Minibinder against a predicted membrane protein from Eubacteriales

The target is a predicted membrane protein from Eubacteriales, and the sequence used here may be only one domain of it. The binder is a minibinder of 66 residues, and both chains are numbered from one along the sequences shown.

Target sequence: MKKTSILVLICASMLSIGCSQYKNKDSSKSNKELVNAILKETKVQQNDDNRYMYFYKDLNNDNKDETIAYLWGPDFGNIKEGTMLIFKENDNKYKLISQTNLVNVPIVISEHKTNGYNDIIVNISGDGIENQYNTILKFKDNKYPLNARTQPNIDIKKIKSKSTISAKITLDGGFELKK

Starting binder: MEVEEKVKAFLKKKGLPYSVPGIELSDSEPLFVFYLPLTADQKVELADELEEEIDDPFSIIIIDNN

Co-folded model of the target and the binder:
Amino acid sequence: MKKTSILVLICASMLSIGCSQYKNKDSSKSNKELVNAILKETKVQQNDDNRYMYFYKDLNNDNKDETIAYLWGPDFGNIKEGTMLIFKENDNKYKLISQTNLVNVPIVISEHKTNGYNDIIVNISGDGIENQYNTILKFKDNKYPLNARTQPNIDIKKIKSKSTISAKITLDGGFELKK
Amino acid sequence: MEVEEKVKAFLKKKGLPYSVPGIELSDSEPLFVFYLPLTADQKVELADELEEEIDDPFSIIIIDNN
Repeated sequence: MKKTSILVLICASMLSIGCSQYKNKDSSKSNKELVNAILKETKVQQNDDNRYMYFYKDLNNDNKDETIAYLWGPDFGNIKEGTMLIFKENDNKYKLISQTNLVNVPIVISEHKTNGYNDIIVNISGDGIENQYNTILKFKDNKYPLNARTQPNIDIKKIKSKSTISAKITLDGGFELKK
Repeated sequence: MEVEEKVKAFLKKKGLPYSVPGIELSDSEPLFVFYLPLTADQKVELADELEEEIDDPFSIIIIDNN
């Protein structure tokens, strides 16, 4: 069953091009304020071998984006086993909401909410994992869970998602975690 | 070959539109934003295929059309 064979459906994506550029906050550049917040909140000393990327997403429908940071390196995990940090931002000041360890991309933002925040589905892979799978992170007690691997498995085919975030993760990719 | 051209070629092969902003080359990591009416598993599959096809570092966000 090929749902993508009809070119007429592509016309809707053309209408969104101009709007999307103004609605997306740019996360394609290094972010010194975020780096400072990460180092402060995790108590990690600066090490240029730690890498990060980040994305903006409104997780609780308050029309203010949260910042999702994904980190890897000596202090944050091997490739495929990184750390996801979620911050609230107010005037370029970041407050850490939660840390989830042992996360791989893709990170899927579900339409479904728990306690006012979108459920987040993450990929589980890395050393000791023969077949990758997904777990679902539900907001509880003002945070997402700390350990991604202890969360319930979920079939991604049963998820209605708002967006999917991913990246090609390499040892020297992303941004250096440096002030 | 620049990462943007590799992404464009892959999307063309899949019959999908390319609609992301251009990429700054300085200290930027390329970020591609797609607005596509895909199911959750189709978004994950597209992300995985791009990661396998392209060896260069990049980030992607795939969003449903509103």

The site on the target is built around a strand running from S161 to K168. Beside it lie a helix with I156 and K157, a loop from Y22 to K29, and a short stretch from T170 to F175. M53 and F55, on neighbouring strands, add greasy surface. In the starting model, the binder's second strand (F58 to D64) paired with the target strand through backbone hydrogen bonds. The binder's second helix, which includes A40, K43 and E51, lay across the target helix and the same strand. The binder's loop at S28 and E29 reached target residues S28, G174 and F175.

Every structure and every effect below was computed: the effects are interface scores from a structure prediction model, and no experiment has confirmed them.

The first round took the starting design as the baseline and tested A40Q. In the A40Q variant, the predicted interaction with the target was weakened, so the baseline stayed as it was. A40 sits on the binder's second helix, where its small side chain rested against target residues I156 and I159. With Q40 the model gave no placement it could trust, so there were no new contacts to compare. A likely reason is that a longer, polar side chain suited this greasy, close-fitting spot poorly.

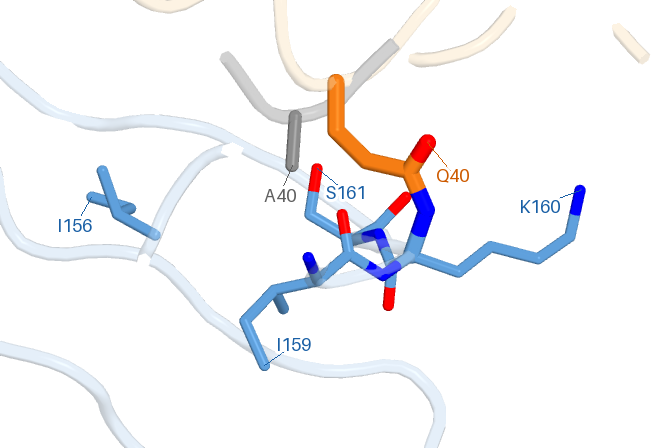
Close-up of A40Q with target residues I156, I159, K160 and S161; the old side chain is gray, the new one orange and the target's residues blue. Only one of the repeated predictions is pictured each time, with dashes for its possible hydrogen bonds; the text goes by what most predictions agree on, which may be fewer bonds.

The next round tested D64L, near the end of the binder's second strand. For the D64L variant, the predicted binding affinity held steady, and the baseline was kept. D64 had made a backbone-to-backbone hydrogen bond with target K162, while its negative charge sat close to the target's E111. L64 touched S163 instead, and the backbone bond was gone. Removing the clash of like charges may have made up for that loss. The pose also moved, with binder F58 gaining M53 and G174 while the S28 and E29 hydrogen bonds disappeared.

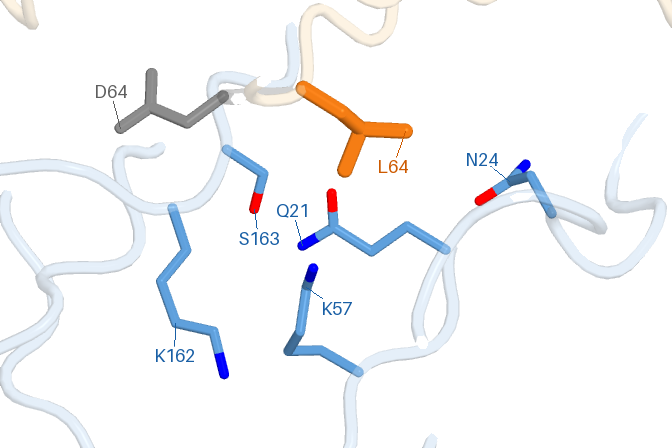
Close-up of D64L, with the old binder laid onto the new pose and target residues Q21, N24, K57, K162 and S163 drawn.

Position 40 came up again with A40F. The effect of A40F on binding, judged against the baseline, was predicted to be a large reduction, and the mutation was not carried forward. The alanine had sat against I156 and I159 of the target helix. F40 is greasy, as those neighbours are, but far bulkier, and again the model could not settle on a placement. Size is the likely problem, since there may be little room between the two helices.

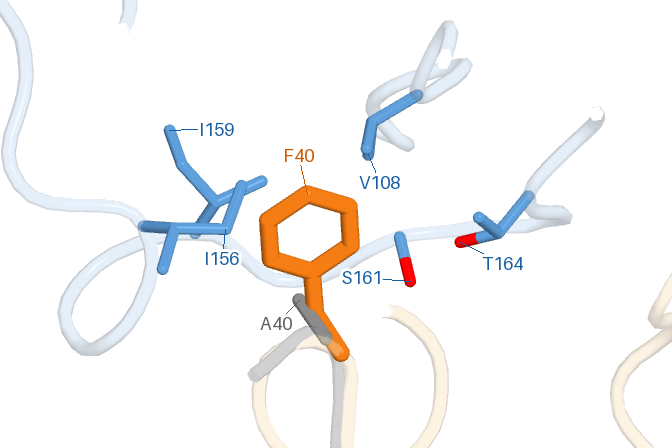
Close-up of A40F laid onto the earlier design's pose, with target residues V108, I156, I159, S161 and T164 drawn.

Next, two mutations were made together, E29F+I60V. The E29F+I60V mutant should, by prediction, bind the target far more avidly than the baseline, and it became the new baseline. In the binder's loop, E29 had hydrogen-bonded through its side chain to the backbone of G174 and touched F175. F29 gave up that bond but lay against M53, G173, G174 and F175. On the second strand, V60 kept both the backbone pairing with S166 and the side-chain contact there. An aromatic, uncharged side chain probably suits the greasy M53 and F175 better than a charged one, though this round alone could not separate the two mutations. The gain came despite the loss of hydrogen bonds from binder S28 and E51.

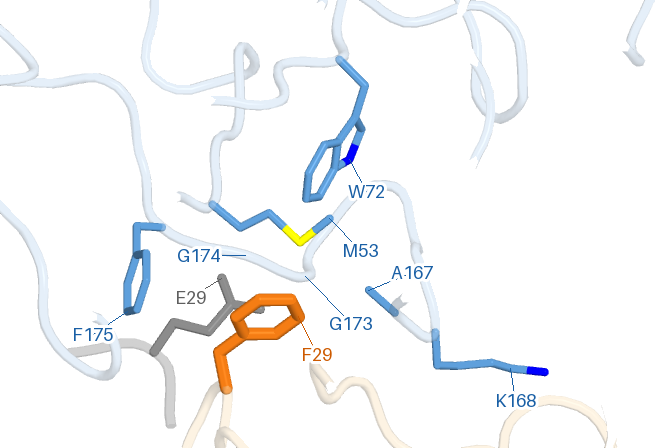
Close-up of E29F with target residues M53, W72, A167, K168, G173, G174 and F175.

From this new baseline, D41S+F58D was tried. When D41S+F58D was introduced, the modelled complex with the target was no different in strength, and neither mutation was kept. On the second helix, D41 had rested on target K157, and S41 made only light contact with I156 and K157. At the start of the second strand, F58 had paired with K168 through its backbone and covered it with its ring. D58 lost both contacts, but its side chain hydrogen-bonded to the backbone of G174. That new bond may have offset part of the loss, as may gains at Y35 and E51, but the pair cannot be untangled.

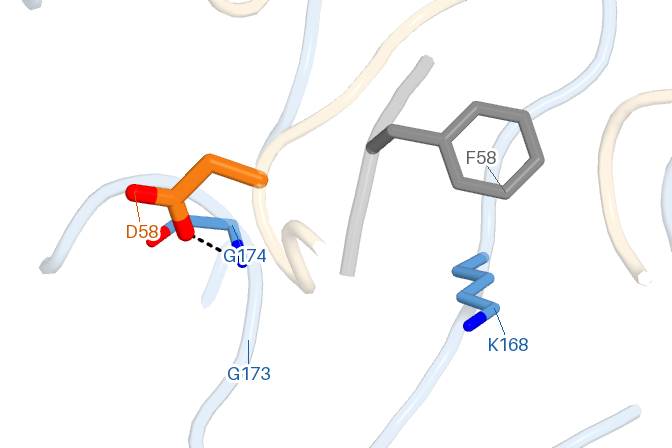
Close-up of F58D with target residues K168, G173 and G174.

S19F+V60I followed. In the S19F+V60I variant, the predicted interaction with the target was preserved, and the baseline did not change. S19 lies in a binder loop with no steady contact to the target, and F19 found none either. I60 made the same backbone pairing and side-chain contact with S166 as V60 had. Valine and isoleucine are both greasy and close in size, which probably explains why the swap mattered so little.

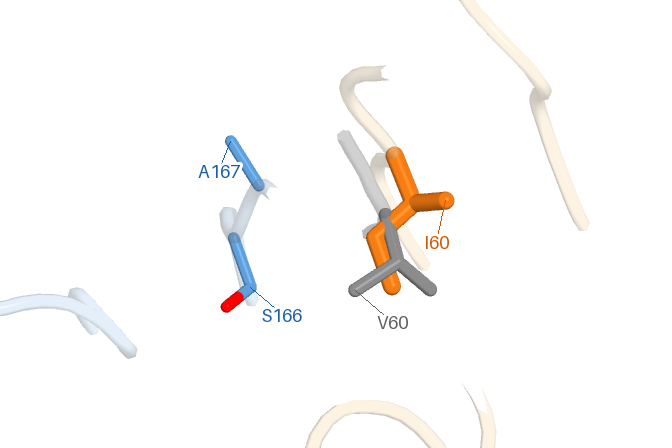
Close-up of V60I with target residues S166 and A167.

The loop residue at 29 was then changed by F29Y alone. For the F29Y variant, the predicted binding affinity declined, and F29 stayed in the baseline. Y29 still lay against G173, G174 and F175 but no longer reached M53, and binder I61 lost its contact with S163. Tyrosine is phenylalanine plus a polar hydroxyl, which was probably unwelcome beside greasy M53.

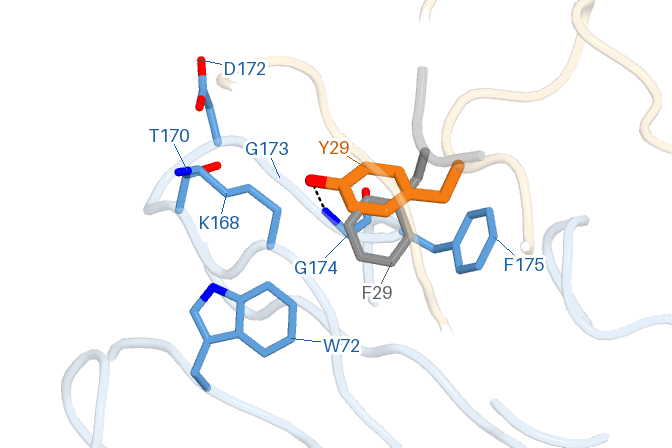
Close-up of F29Y with target residues W72, K168, T170, D172, G173, G174 and F175.

I63V was a small trim on the binder's second strand. The effect of I63V on binding, judged against the baseline, was predicted to be neutral, and it was not adopted. I63 had only grazed K57, K162 and S163, and V63 grazed the last two. The side chain of K43 also lost its hydrogen bond to the backbone of S161. With so little contact at position 63 to begin with, a slightly smaller greasy residue had little to lose.

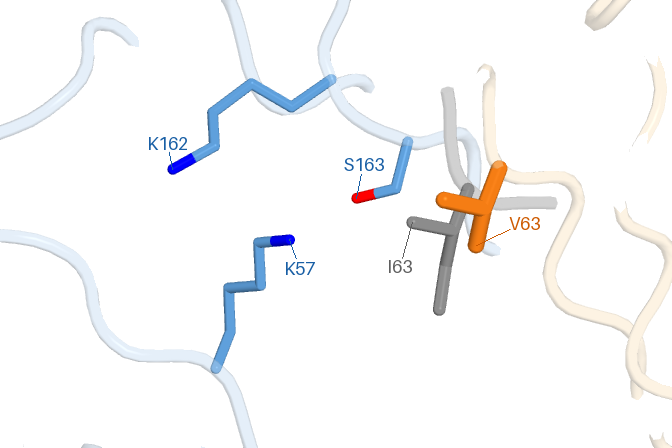
Close-up of I63V with target residues K57, K162 and S163.

V20M+F58V paired a loop mutation with a strand mutation. The V20M+F58V mutant should, by prediction, bind the target less avidly than the baseline, so neither was kept. V20 had touched target C11, and M20 held no steady contact. V58 lost the backbone pairing with K168 and the cover over it, resting on G173 instead. F29 and P57 both let go of G173, while E51 gained contacts with S166 and A167. The smaller side chain at 58 may have covered the target less well, but the round does not show which mutation did the harm.

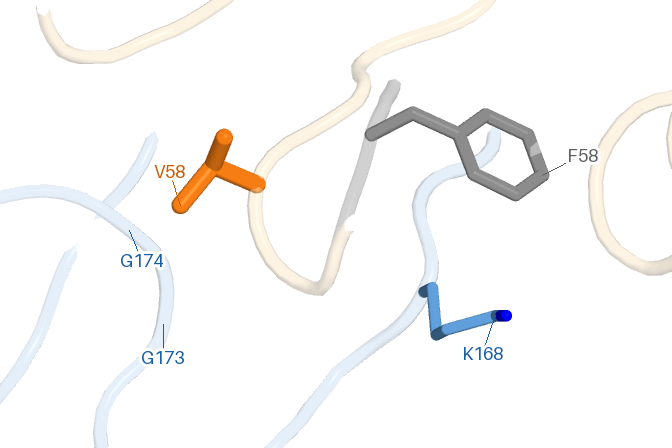
Close-up of F58V with target residues K168, G173 and G174.

F29S+A40V changed the loop and the second helix at once. When F29S+A40V was introduced, the modelled complex with the target was much weaker, and the baseline stood. F29 had covered M53, G173, G174 and F175, and A40 had rested on I156 and I159. The model offered no reliable placement for the double mutant, so neither new side chain could be assigned contacts. Serine is too small and polar to replace the ring, and valine is bulkier than alanine. Either could have contributed.

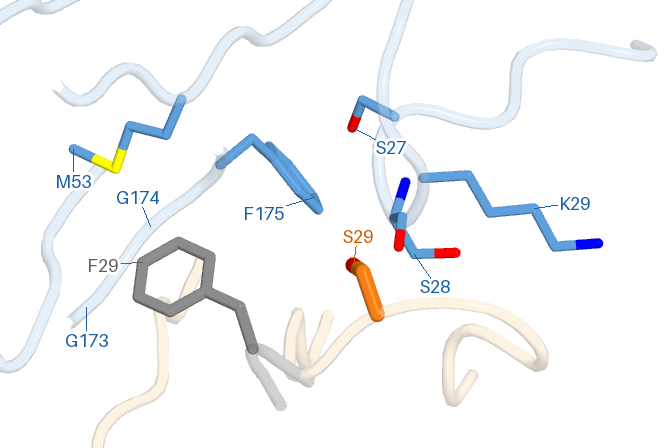
Close-up of F29S laid onto the earlier design's pose, with target residues S27, S28, K29, M53, G173, G174 and F175 drawn.

E51Q removed a negative charge from the binder's second helix. In the E51Q variant, the predicted interaction with the target was preserved, and E51 remained in the baseline. E51 had touched K168 and hydrogen-bonded to it through its own backbone. Q51 kept both contacts, and its side chain added hydrogen bonds to S166 and to the backbone of A167, while I61 lost S163. The charge next to K168 therefore seems dispensable, probably because glutamine is similar in size and still polar.

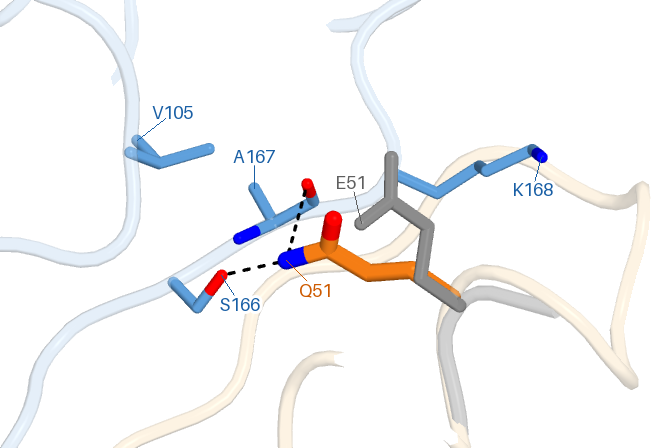
Close-up of E51Q with target residues V105, S166, A167 and K168.

L16A shortened a side chain in a binder loop. For the L16A variant, the predicted binding affinity declined, and L16 was kept. Neither L16 nor A16 held a steady contact with the target, so the contacts do not explain the drop. A smaller greasy side chain might have loosened the binder's own packing, but that is only a guess.

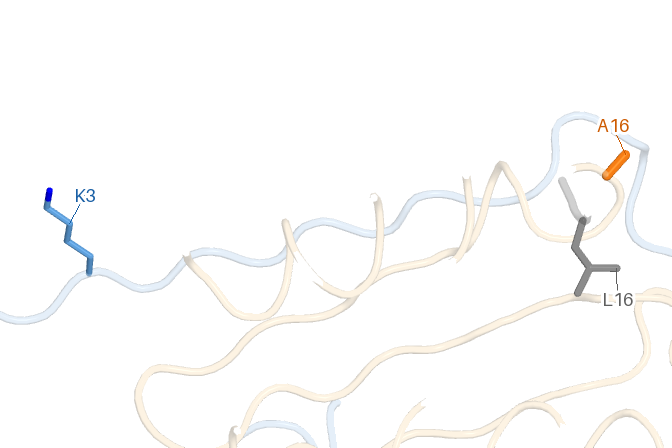
Close-up of L16A with target residue K3.

V20Y+I23F put two aromatic residues into the same loop region. The effect of V20Y+I23F on binding, judged against the baseline, was predicted to be neutral, and the baseline was unchanged. Y20 lost the contact that V20 had made with C11, and residue 23 had no steady contact before or after. The touch on C11 seems to be worth little, although a second mutation was present.

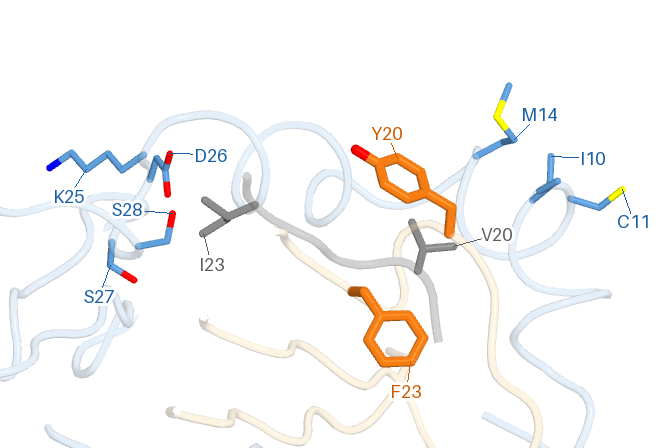
Close-up of V20Y and I23F with target residues I10, C11, M14, K25, D26, S27 and S28.

F29G took the side chain at 29 away altogether. The F29G mutant should, by prediction, bind the target less avidly than the baseline, so F29 stayed. G29 held nothing in place of the contacts with M53, G173, G174 and F175. P57 also lost G173, and I61 lost S163. New contacts from binder S26 and S28 to target S28 and G174 did not make up the difference. The simplest reading is that the site lost its greasy cover.

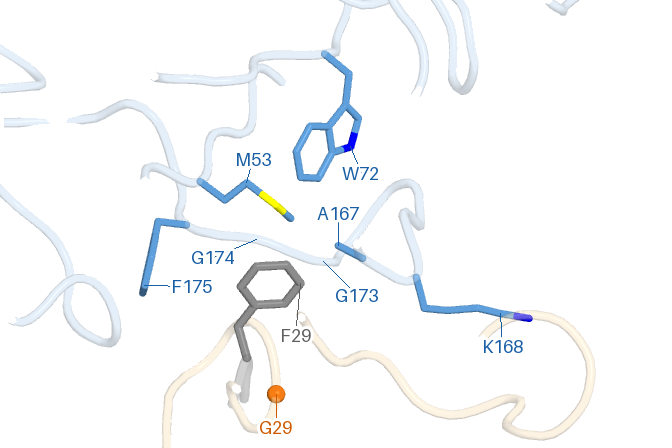
Close-up of F29G with target residues M53, W72, A167, K168, G173, G174 and F175.

Y35R changed a residue on the binder's first strand. When Y35R was introduced, the modelled complex with the target was no different in strength, and the mutation was not carried forward. In the baseline, Y35 had only brushed I10, while R35 formed a hydrogen bond to Q21. The polar arginine appears to have swapped one minor contact for another.

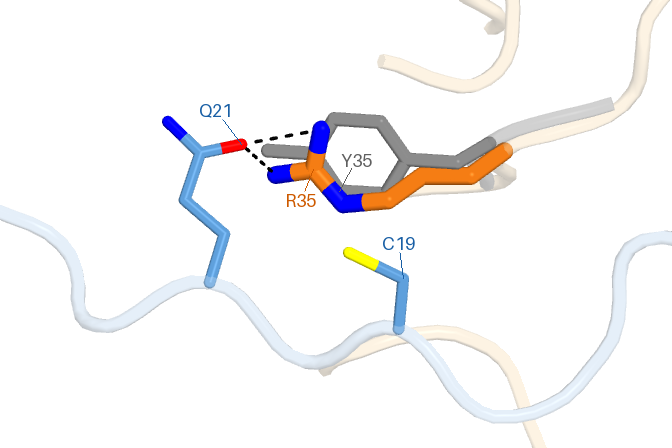
Close-up of Y35R, with the old binder laid onto the new pose and target residues C19 and Q21 drawn.

S28D added a negative charge to the binder loop, next to F29. In the S28D variant, the predicted interaction with the target was strengthened, and this design became the new baseline. Neither S28 nor D28 held a steady contact with the target, though the pose shifted. The contacts leave the gain unexplained.

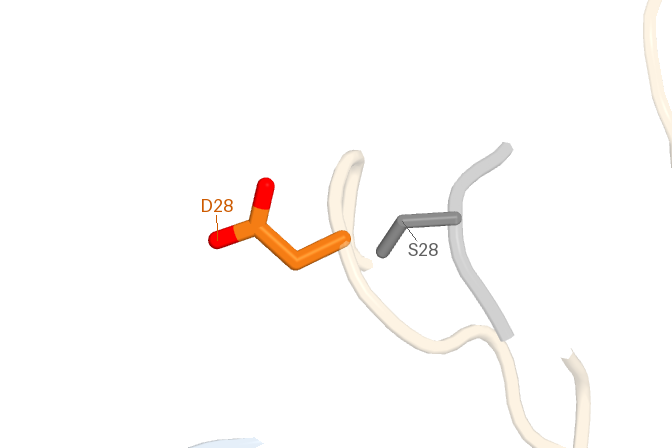
Close-up of S28D, where no target residue is close enough to be drawn.

L31Y+D64H was tried on that baseline. For the L31Y+D64H variant, the predicted binding affinity declined, and neither mutation was taken up. L31, on the first strand, had touched S28 and F55. Y31 gave up F55 for S27 and S28, with a hydrogen bond to S27. H64 bonded to S163 but lost the backbone pairing with K162. F29 also lost M53. Trading greasy contact with F55 for polar contact may have hurt, but the two mutations were not tested apart.

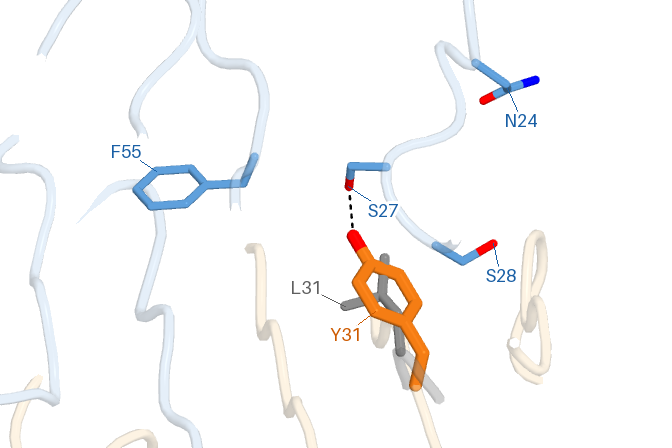
Close-up of L31Y with target residues N24, S27, S28 and F55.

The best design overall was therefore the one from the S28D round, which carries S28D, E29F and I60V and is predicted to bind far better than the starting design.

Best design: MEVEEKVKAFLKKKGLPYSVPGIELSDDFPLFVFYLPLTADQKVELADELEEEIDDPFSVIIIDNN

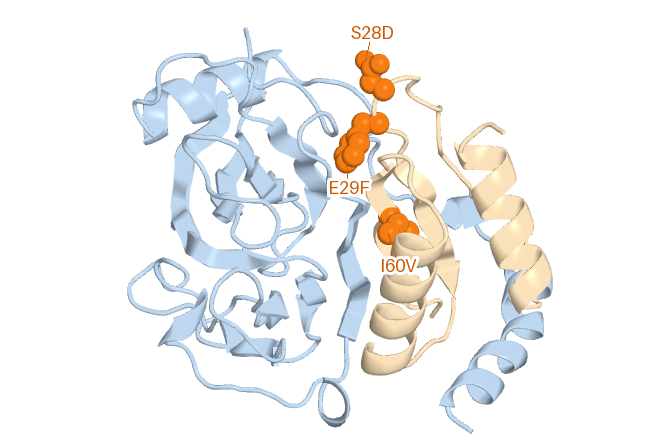
The whole complex of the best design, with the target pale blue, the binder pale orange and the side chains that differ from the start shown as orange spheres.

Taken together, the predictions favor a binder that covers the greasy patch at M53 and F175 and pairs its second strand with the target's S161 to K168 strand. Position 29 carries much of the interface and calls for phenylalanine: tyrosine and glycine were each predicted to be worse on their own, and serine fared badly alongside A40V. Position 40 favors a small alanine against I156 and I159. Glutamine and phenylalanine each weakened the prediction there, and valine was present in another poor result, so bulk is best avoided. On the pairing strand, valine and isoleucine look interchangeable at 60, and valine is tolerated at 63. Phenylalanine at 58 and leucine at 31 are sensible to keep, but the evidence comes only from paired mutations, and F58D+D41S was neutral. Position 51 accepts glutamate or glutamine, and 35 accepts tyrosine or arginine. An aspartate at 28 is favored and a leucine at 16 is worth keeping, though the contacts explain neither.